Designing an antibody against a tail assembly chaperone

A tyrosine stands out from a helix of the target, a tail assembly chaperone, at one end of a strip of phenylalanine, valine and proline that runs toward a cluster of charged side chains. The binder is an antibody Fv. Nothing here is measured by experiment: structures and binding effects alike are computational predictions.

Target sequence: MAKKFSIKRDPTFKATVNLPSPGQEPVPVEFTFKWMDRKELTKFNDDRYQFFVTKVPDYAKEEGVTGIDVAQFVIDYEVPQLRAIIAGWDIEEEFNDENLQALVEAGSELPAAIVNGYLASYDKAREGN

Starting design: VH: QVQLQQSGPELVRPGASVKISCKASGYKSIYYAINWVKQRPGQGLEWIGWIMPYGGMIKYNEKFKGKATLTVDKSSSTAFMQLSSLTSEDSAVYFCATLLLKDDDYWGQGTTVTVSS VL: DIVMTQAAFSNPVTLGTSASISCRSSKSLLKSDGYNYLYWYLQRPGQSPQLLIYRASNRASGVPDRFSGSGSGTDFALRISRVEAEDVGVYYCGQTYSETVTFGTGTKLELK

Here is the predicted structure of the unmutated complex.
């Protein structure tokens, strides 16, 4: 099969992410991710930085805001964040909006692992965890 | 509301490593990025990097990549910075801080690291 | 990297008069949310830095109203009305526009 490099990348790519599993070894899961070009990836990272470093602590400082309120605020960001990068997954449940919501609600470490695995796929060299 | 308490002074030899800690106390402390700042005697403030306990995000000043390693233990609300391959240029006071967004920020008291033969 | 420029010394001031400290950034610190991500700190001798002003013009909690911040984009100033002895120290501007942080080199406030 002849192959040539193309400037136009496939719209998706596959990567394995080790999902945390309390009391057990991490579970390797294959994701189908949506490819982003340089400007798109930069915007994705800038939006992510602004949310976690600026918006979350600003919200958490508001009078009357509880830990549950902050958790929901983060979940409401993480669902569309993951939807922007995931096109499919090899998880027992079908990939759809309902199950994506459930994944994010299941544990804060799961969205983080997926995003880190996504971003790591763009690097050629890996440094320590 | 939030208090950052750093570990005590360190006297270390060239080529060694040191790990200093920054314990955060107070309500919702896991939602603040912990920054590390270097200040050599008579010098200004130099940012090393930050670590966000929630989500595991880390950013380094490129100058300090390979020199500093940032970690956090969420269960104890403690951030750590390890400095490796120490030289006299690493002798400084190191602060942790929640370099801030609105209302207020919090700074640790500083940890003096002295690299001496 | 965003470079933050400050003069090393302010003009000496008499207690009870005003002082002004300038800070210039190499890039606009105004983000699309309408905020300038510029911060002012005071470091008194032997102490940790203390936040005075966040997002260019907002006083931090517990900071006296004689401190005020102004400016937008690349040019910023800290004004201290009715300077007191406790205001002596080094004033740093700092930016958190993106993922990285940069401080100015500091401006020392001197009394006449």
């Amino acid at each position: 099969m002849a192959k040539k490099f193309s400037i136009k990348r496939d719209p998706t790519f596959k990567a394995t992410v080790n999902l945390p599993s309390p009391g057990q070894e991490p579970v390797p899961v294959e994701f189908t991710f949506k490819w982003m070009d340089r400007k798109e990836l930069t915007k994705f990272n800038d939006d992510r930085y602004q949310f976690f470093v600026t918006k979350v602590p600003d919200y958490a400082k508001e009078e009357g805001v509880t830990g549950i309120d902050v958790a929901q605020f983060v979940i409401d960001y993480e669902v569309p964040q993951l939807r922007a990068i995931i096109a499919g997954w090899d998880i027992e449940e079908e990939f759809n909006d309902e199950n994506l919501q459930a994944l994010v609600e299941a544990g804060s470490e799961l969205p983080a692992a997926i995003v880190n695995g996504y971003l790591a796929s763009y690097d050629k060299a890996r440094e320590g965890n | 509301q939030v208090q950052l308490q750093q570990s005590g002074p360190e006297l270390v030899r060239p080529g060694a490593s040191v790990k200093i800690s920054c314990k955060a106390s107070g309500y919702k402390s896991i939602y603040y990025a912990i920054n590390w700042v270097k200040q050599r005697p008579g010098q200004g403030l130099e940012w090393i990097g930050w670590i966000m306990p929630y989500g595991g995000m880390i950013k380094y000043n490129e100058k300090f990549k390979g020199k500093a390693t940032l970690t956090v233990d969420k269960s104890s609300s403690t951030a750590f910075m390890q400095l490796s391959s120490l030289t006299s240029e690493d002798s400084a006071v190191y602060f942790c801080a929640t370099l801030l967004l609105k209302d207020d920020d919090y700074w640790g008291q500083g940890t003096t690291v002295t690299v001496s033969s | 990297d965003i470079v933050m420029t400050q003069a090393a010394f302010s003009n000496p001031v008499t207690l009870g008069t005003s002082a002004s400290i300038s800070c210039r950034s190499s890039k606009s610190l105004l983000k699309s949310d309408g905020y300038n991500y510029l911060y002012w700190y005071l470091q008194r001798p032997g102490q940790s830095p203390q936040l005075l002003i966040y997002r260019a013009s907002n006083r931090a909690s517990g900071v006296p109203d004689r401190f005020s911040g102004s400016g937008s984009g690349t040019d910023f100033a800290l004004r201290i009305s009715r300077v007191e002895a406790e205001d002596v120290g080094v004033y740093y501007c700092g930016q958190t526009y993106s993922e990285t942080v940069t401080f100015g080199t500091g401006t020392k406030l001197e009394l006449k």

Numbering is sequential along each chain. At the start, heavy-chain Trp50 and light-chain Glu99 rest against that tyrosine, target Tyr49. Heavy-chain CDR-H2 also covers target Phe52, while CDR-H1 and CDR-H3 flank target Pro57 and Lys61. Each candidate is built from, and compared with, the best design so far, called the working design.

1. Problem: Does heavy-chain M57L reduce the binder's affinity for the target? Solution: Yes, predicted affinity decreases. In CDR-H2, Met57 lies against target Arg48 and Phe52, whereas the shorter, branched leucine reaches only Phe52. The lost reach may explain the drop in this setting. The starting design remains the working design.

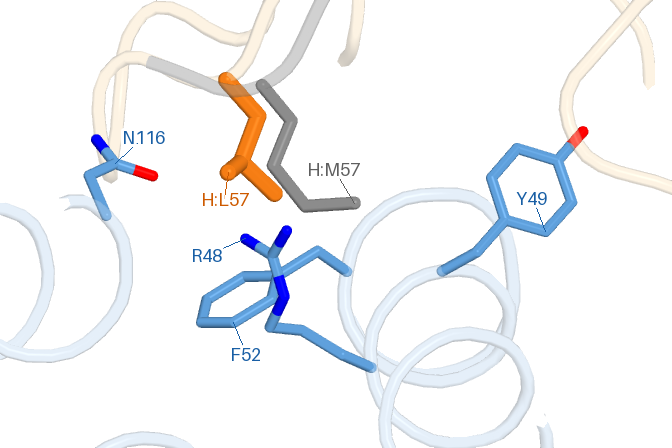
Heavy-chain M57L near target Arg48, Tyr49 and Phe52, with the old side chain gray, the new one orange and target residues blue. These views use one predicted model apiece and draw its polar contacts as dashes; the discussion ignores those that don't recur across predictions.

2. Problem: Describe the change in predicted affinity resulting from heavy-chain Y32F + M57L with light-chain E99F. Solution: Predicted affinity rises. In CDR-L3, light-chain Glu99 touches only target Tyr49, but Phe99 spreads across Tyr49, Gln50 and Val53, a largely uncharged surface that plausibly suits a ring. Heavy-chain Phe32 keeps the contacts with target Pro57 and Lys61, and heavy-chain Leu57 shifts to Tyr49. Heavy-chain Asp103 gains a salt bridge to Lys61, while polar links from heavy-chain Asp104 and light-chain Arg55 and Ser98 disappear. No substitution can be credited alone, and all three enter the working design.

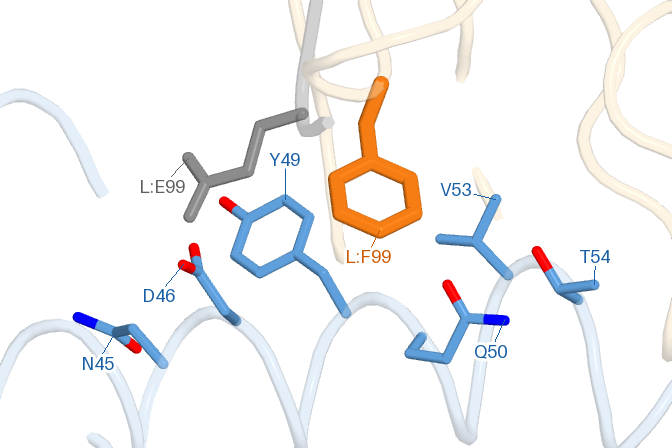
Light-chain E99F near target Tyr49, Gln50 and Val53.

3. Problem: Evaluate the effect of heavy-chain K102R on affinity. Solution: The prediction shows no discernible effect. Like lysine, arginine at this CDR-H3 position makes a backbone hydrogen bond with target Asp58. It also leans against that residue, and light-chain Arg55 regains its salt bridge there. The two long, positive side chains appear interchangeable, and Lys102 stays.

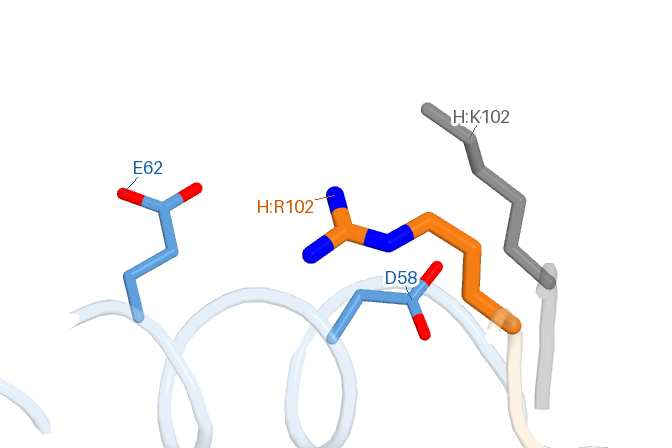
Heavy-chain K102R near target Asp58 and Glu62.

4. Problem: Could heavy-chain L57K give the binder a tighter hold on the target? Solution: No, the modelled hold stays similar. Lysine rests on target Tyr49 as leucine does, probably through its hydrocarbon stem. Heavy-chain Met52 gains contact with target Phe52, and heavy-chain Tyr54 hydrogen-bonds to target Glu78, but the salt bridge from heavy-chain Asp103 is lost. Leu57 is retained.

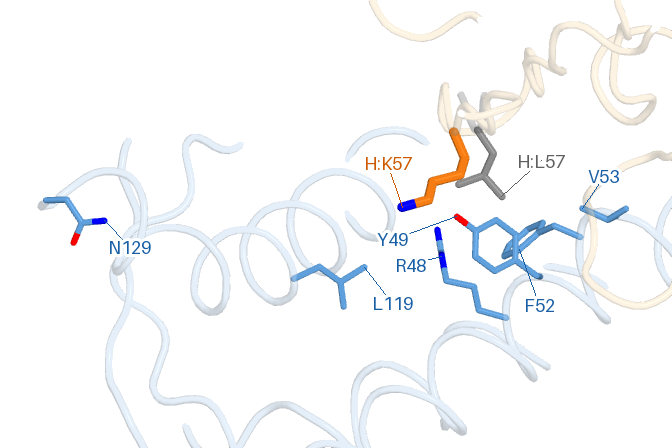
Heavy-chain L57K near target Arg48, Tyr49 and Phe52.

5. Problem: Does heavy-chain L57G + L101A + D104Q give better affinity than the working design has? Solution: No, computed affinity is poorer. Gly57 gives up target Tyr49 and only grazes Arg48. In CDR-H3, Ala101 no longer covers target Pro57, while Gln104 turns a faint contact with target Lys61 into a backbone hydrogen bond. Trimming two leucines probably costs nonpolar contact, though the three effects cannot be separated. The candidate is set aside.

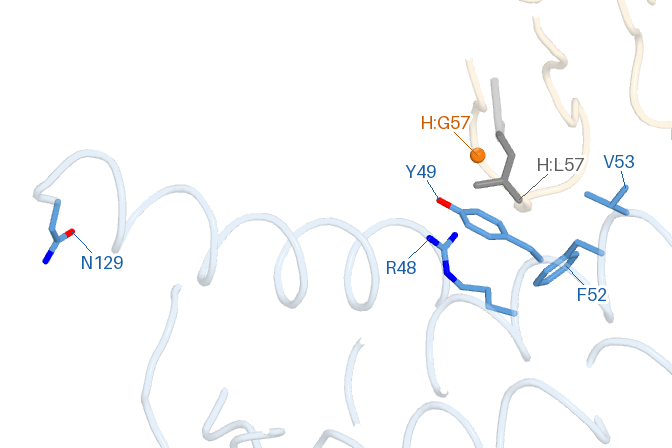
Heavy-chain L57G near target Arg48, Tyr49 and Phe52.

6. Problem: Does heavy-chain Y54F with light-chain N36T + F99D reduce affinity? Solution: Yes, affinity is predicted to decrease. Heavy-chain Phe54, in CDR-H2, keeps target Phe52 and Val74 but loses Ser108. Light-chain Asp99 keeps Tyr49 but leaves Gln50 and Val53, and neither residue at light-chain position 36 steadily touches the target. A small acid seems a poor cover for this patch, but the missing tyrosine hydroxyl could also matter. None of these substitutions is kept.

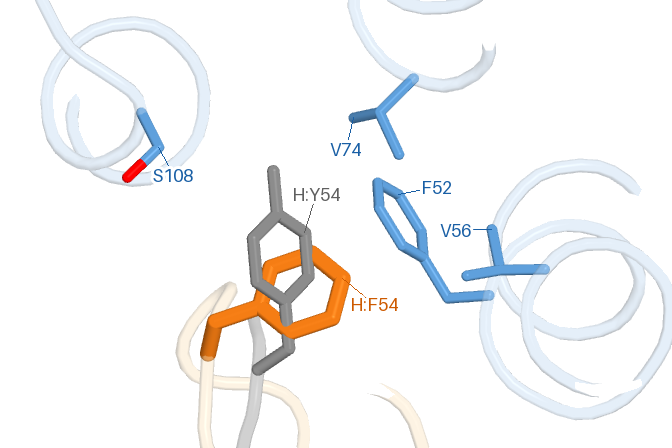
Heavy-chain Y54F near target Phe52, Val74 and Ser108.

7. Problem: Describe how heavy-chain F32Y changes predicted affinity. Solution: It holds steady. Phe32, in CDR-H1, touches target Pro57 and Lys61, while tyrosine touches only Pro57. The hydroxyl seems to matter little, which suggests that the gain in candidate 2 comes from its other substitutions. Phe32 stays.

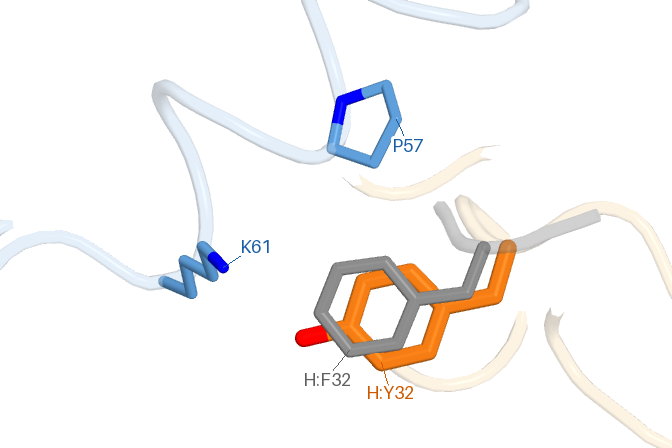
Heavy-chain F32Y near target Pro57 and Lys61.

8. Problem: Evaluate the effect of heavy-chain Y31I + F32W + L57V on affinity. Solution: Modelled affinity decreases. In CDR-H1, Tyr31 reaches target Val56 and Val70, whereas isoleucine settles on Pro57 and Ala60. Trp32 has no stable contact, and heavy-chain Leu101 loses Pro57. Heavy-chain Val57 adds target Arg48 and Phe52 to Tyr49, yet the candidate is set aside. Uncovering the two target valines is one plausible cost, though it is not tested alone.

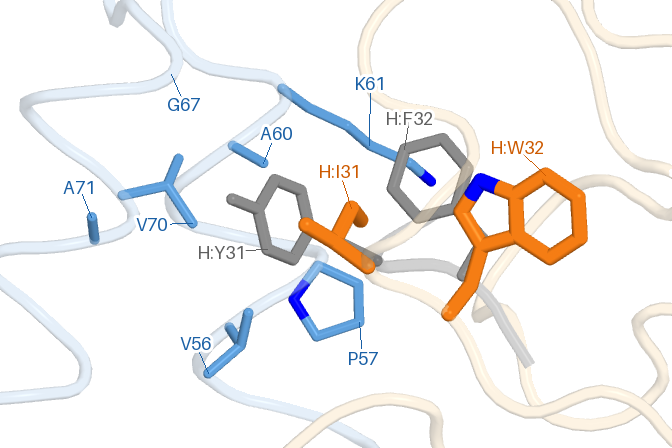
Heavy-chain Y31I + F32W near target Val56, Pro57, Ala60, Lys61 and Val70.

9. Problem: Could heavy-chain F32K tighten the binder's hold? Solution: No, the predicted hold is much the same. Lysine gives up the ring's contacts with target Pro57 and Lys61, and heavy-chain Tyr54 slips off target Phe52 and Ser108. These losses do not explain the unchanged result, but position 32 appears tolerant. The working design is unchanged.

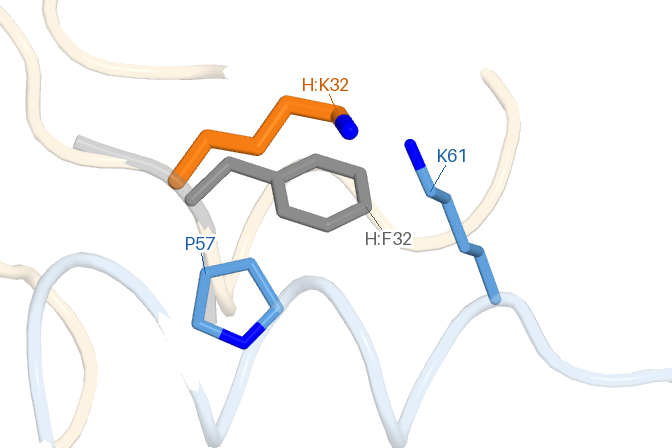
Heavy-chain F32K near target Pro57 and Lys61.

10. Problem: Does heavy-chain F32Y + Y54F with light-chain F99E give better affinity than the working design has? Solution: No, computed affinity is far poorer. Both heavy-chain rings keep their target partners, including Ser108 for Phe54. Light-chain Glu99 retreats to target Tyr49 alone, and a restored salt bridge between light-chain Arg55 and target Asp58 does not compensate. Since F32Y is neutral by itself, suspicion falls on the other two substitutions. The contacts point toward losing Phe99, but both here and in candidate 6 that loss comes with Y54F. The candidate is dropped.

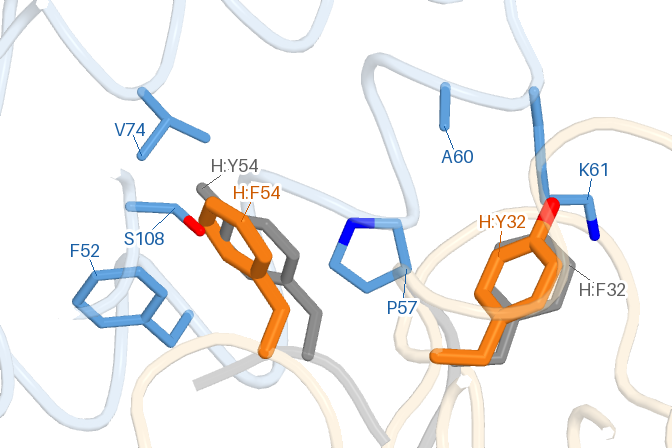
Heavy-chain F32Y + Y54F near target Phe52, Pro57, Lys61, Val74 and Ser108.

11. Problem: Does heavy-chain M52F reduce affinity? Solution: Yes, the prediction is for a decrease. Heavy-chain Met52, in CDR-H2, lies on target Val53, and its replacement trades that contact for target Phe52. A rigid ring may fit this nonpolar space less well than flexible methionine, even with an aromatic partner available. Met52 stays.

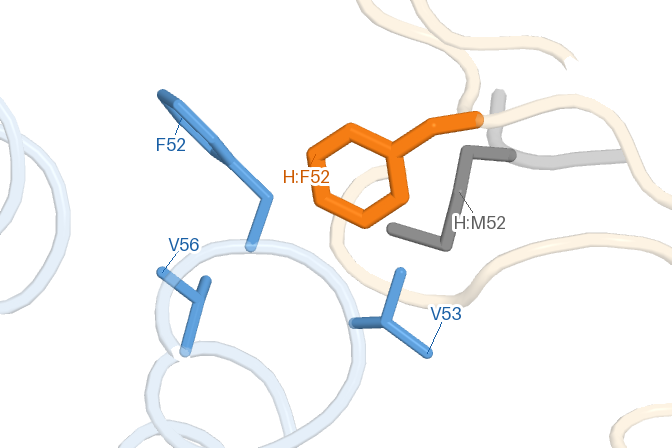
Heavy-chain M52F near target Phe52, Val53 and Val56.

12. Problem: Describe the change in predicted affinity resulting from heavy-chain L100Q. Solution: Predicted affinity rises sharply. At this CDR-H3 position, glutamine touches target Val53 just as leucine does. The differences lie elsewhere: heavy-chain Tyr27 now rests on target Thr66 and hydrogen-bonds to the backbone of Gly67, heavy-chain Met52 meets target Phe52, and heavy-chain Asp103 loses its salt bridge. The local contact does not explain so large a gain; glutamine may let the loops seat differently. This candidate becomes the working design.

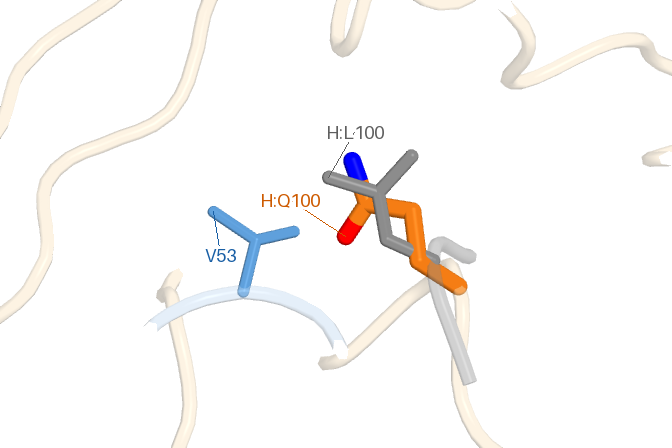
Heavy-chain L100Q near target Val53.

13. Problem: Evaluate the effect of heavy-chain L101R on affinity. Solution: Computed affinity decreases greatly. Leu101 lies against target Pro57 and Lys61. Arginine keeps Pro57 and forms a salt bridge with target Asp58, but leaves Lys61. Heavy-chain Asp104 also loses its backbone hydrogen bond to Lys61, and heavy-chain Met52 leaves target Phe52. A compact nonpolar side chain probably fits better here than a long cation beside the target's lysine. Leu101 is retained.

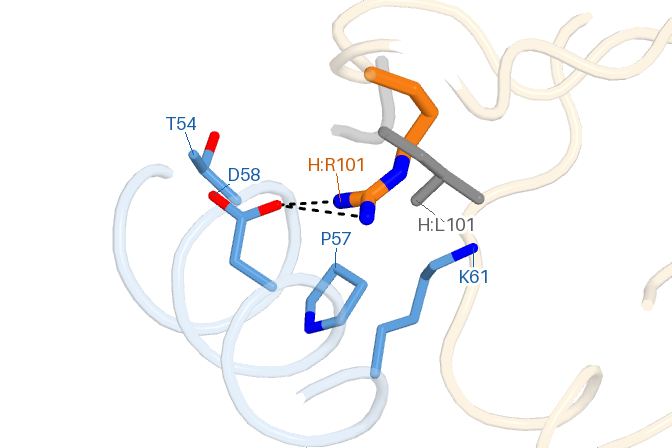
Heavy-chain L101R near target Pro57, Asp58 and Lys61.

14. Problem: Could heavy-chain K102G give the binder a tighter hold? Solution: No, the modelled hold is far looser. In the working design, Lys102 now lies along target Asp58 and Lys61 and forms a salt bridge with Glu62, whereas glycine merely brushes Lys61. Heavy-chain Asp104 loses both its bonds to Lys61, although neighbouring Asp103 gains a salt bridge, and heavy-chain Tyr27 leaves target Thr66. Glycine removes both reach and charge, which arginine preserves, and may also loosen the loop. Lys102 stays.

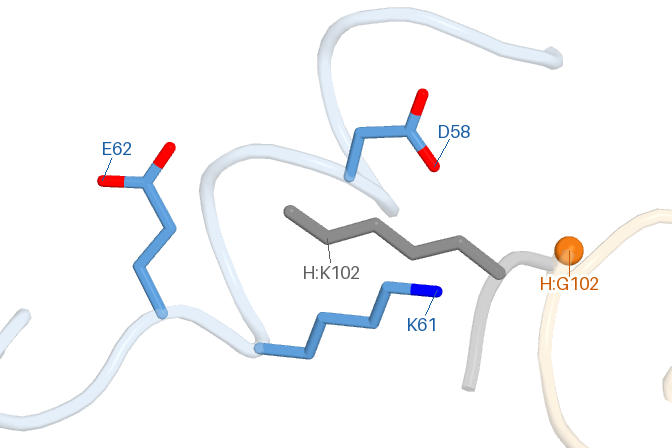
Heavy-chain K102G near target Asp58, Lys61 and Glu62.

The best design overall is candidate 12, carrying heavy-chain Y32F + M57L + L100Q and light-chain E99F. It is predicted to bind far better than the starting design, and its interface is modelled with confidence.

Final design: VH: QVQLQQSGPELVRPGASVKISCKASGYKSIYFAINWVKQRPGQGLEWIGWIMPYGGLIKYNEKFKGKATLTVDKSSSTAFMQLSSLTSEDSAVYFCATLQLKDDDYWGQGTTVTVSS VL: DIVMTQAAFSNPVTLGTSASISCRSSKSLLKSDGYNYLYWYLQRPGQSPQLLIYRASNRASGVPDRFSGSGSGTDFALRISRVEAEDVGVYYCGQTYSFTVTFGTGTKLELK

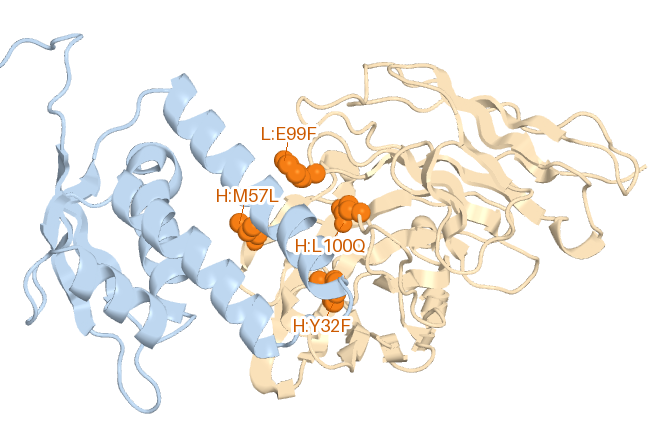
The whole final complex, with the target pale blue, the binder pale orange and side chains that differ from the start as orange spheres.

Against this target, the predictions favor nonpolar cover along the helix. Heavy-chain Trp50 and light-chain Phe99 share target Tyr49 and Val53, flexible heavy-chain Met52 and aromatic Tyr54 meet target Phe52, and heavy-chain Tyr31 covers target Val56 and Val70. The evidence for Tyr31, Tyr54 and Phe99 comes only from combined substitutions, and Trp50 is never varied. At the edge, light-chain Lys31, Asp33 and Tyr37 hydrogen-bond to target Gln50.

In heavy-chain CDR-H3, the predictions favor glutamine at 100, leucine at 101 over target Pro57, and a long positive side chain at 102 near target Asp58 and Glu62, with Asp104 pairing with target Lys61. Heavy-chain position 32 accepts phenylalanine, tyrosine or lysine, and position 57 accepts leucine or lysine. The predictions argue against phenylalanine at heavy-chain 52, arginine at 101 and glycine at 102, and less directly against an acid at light-chain 99 or the loss of the hydroxyl from heavy-chain Tyr54.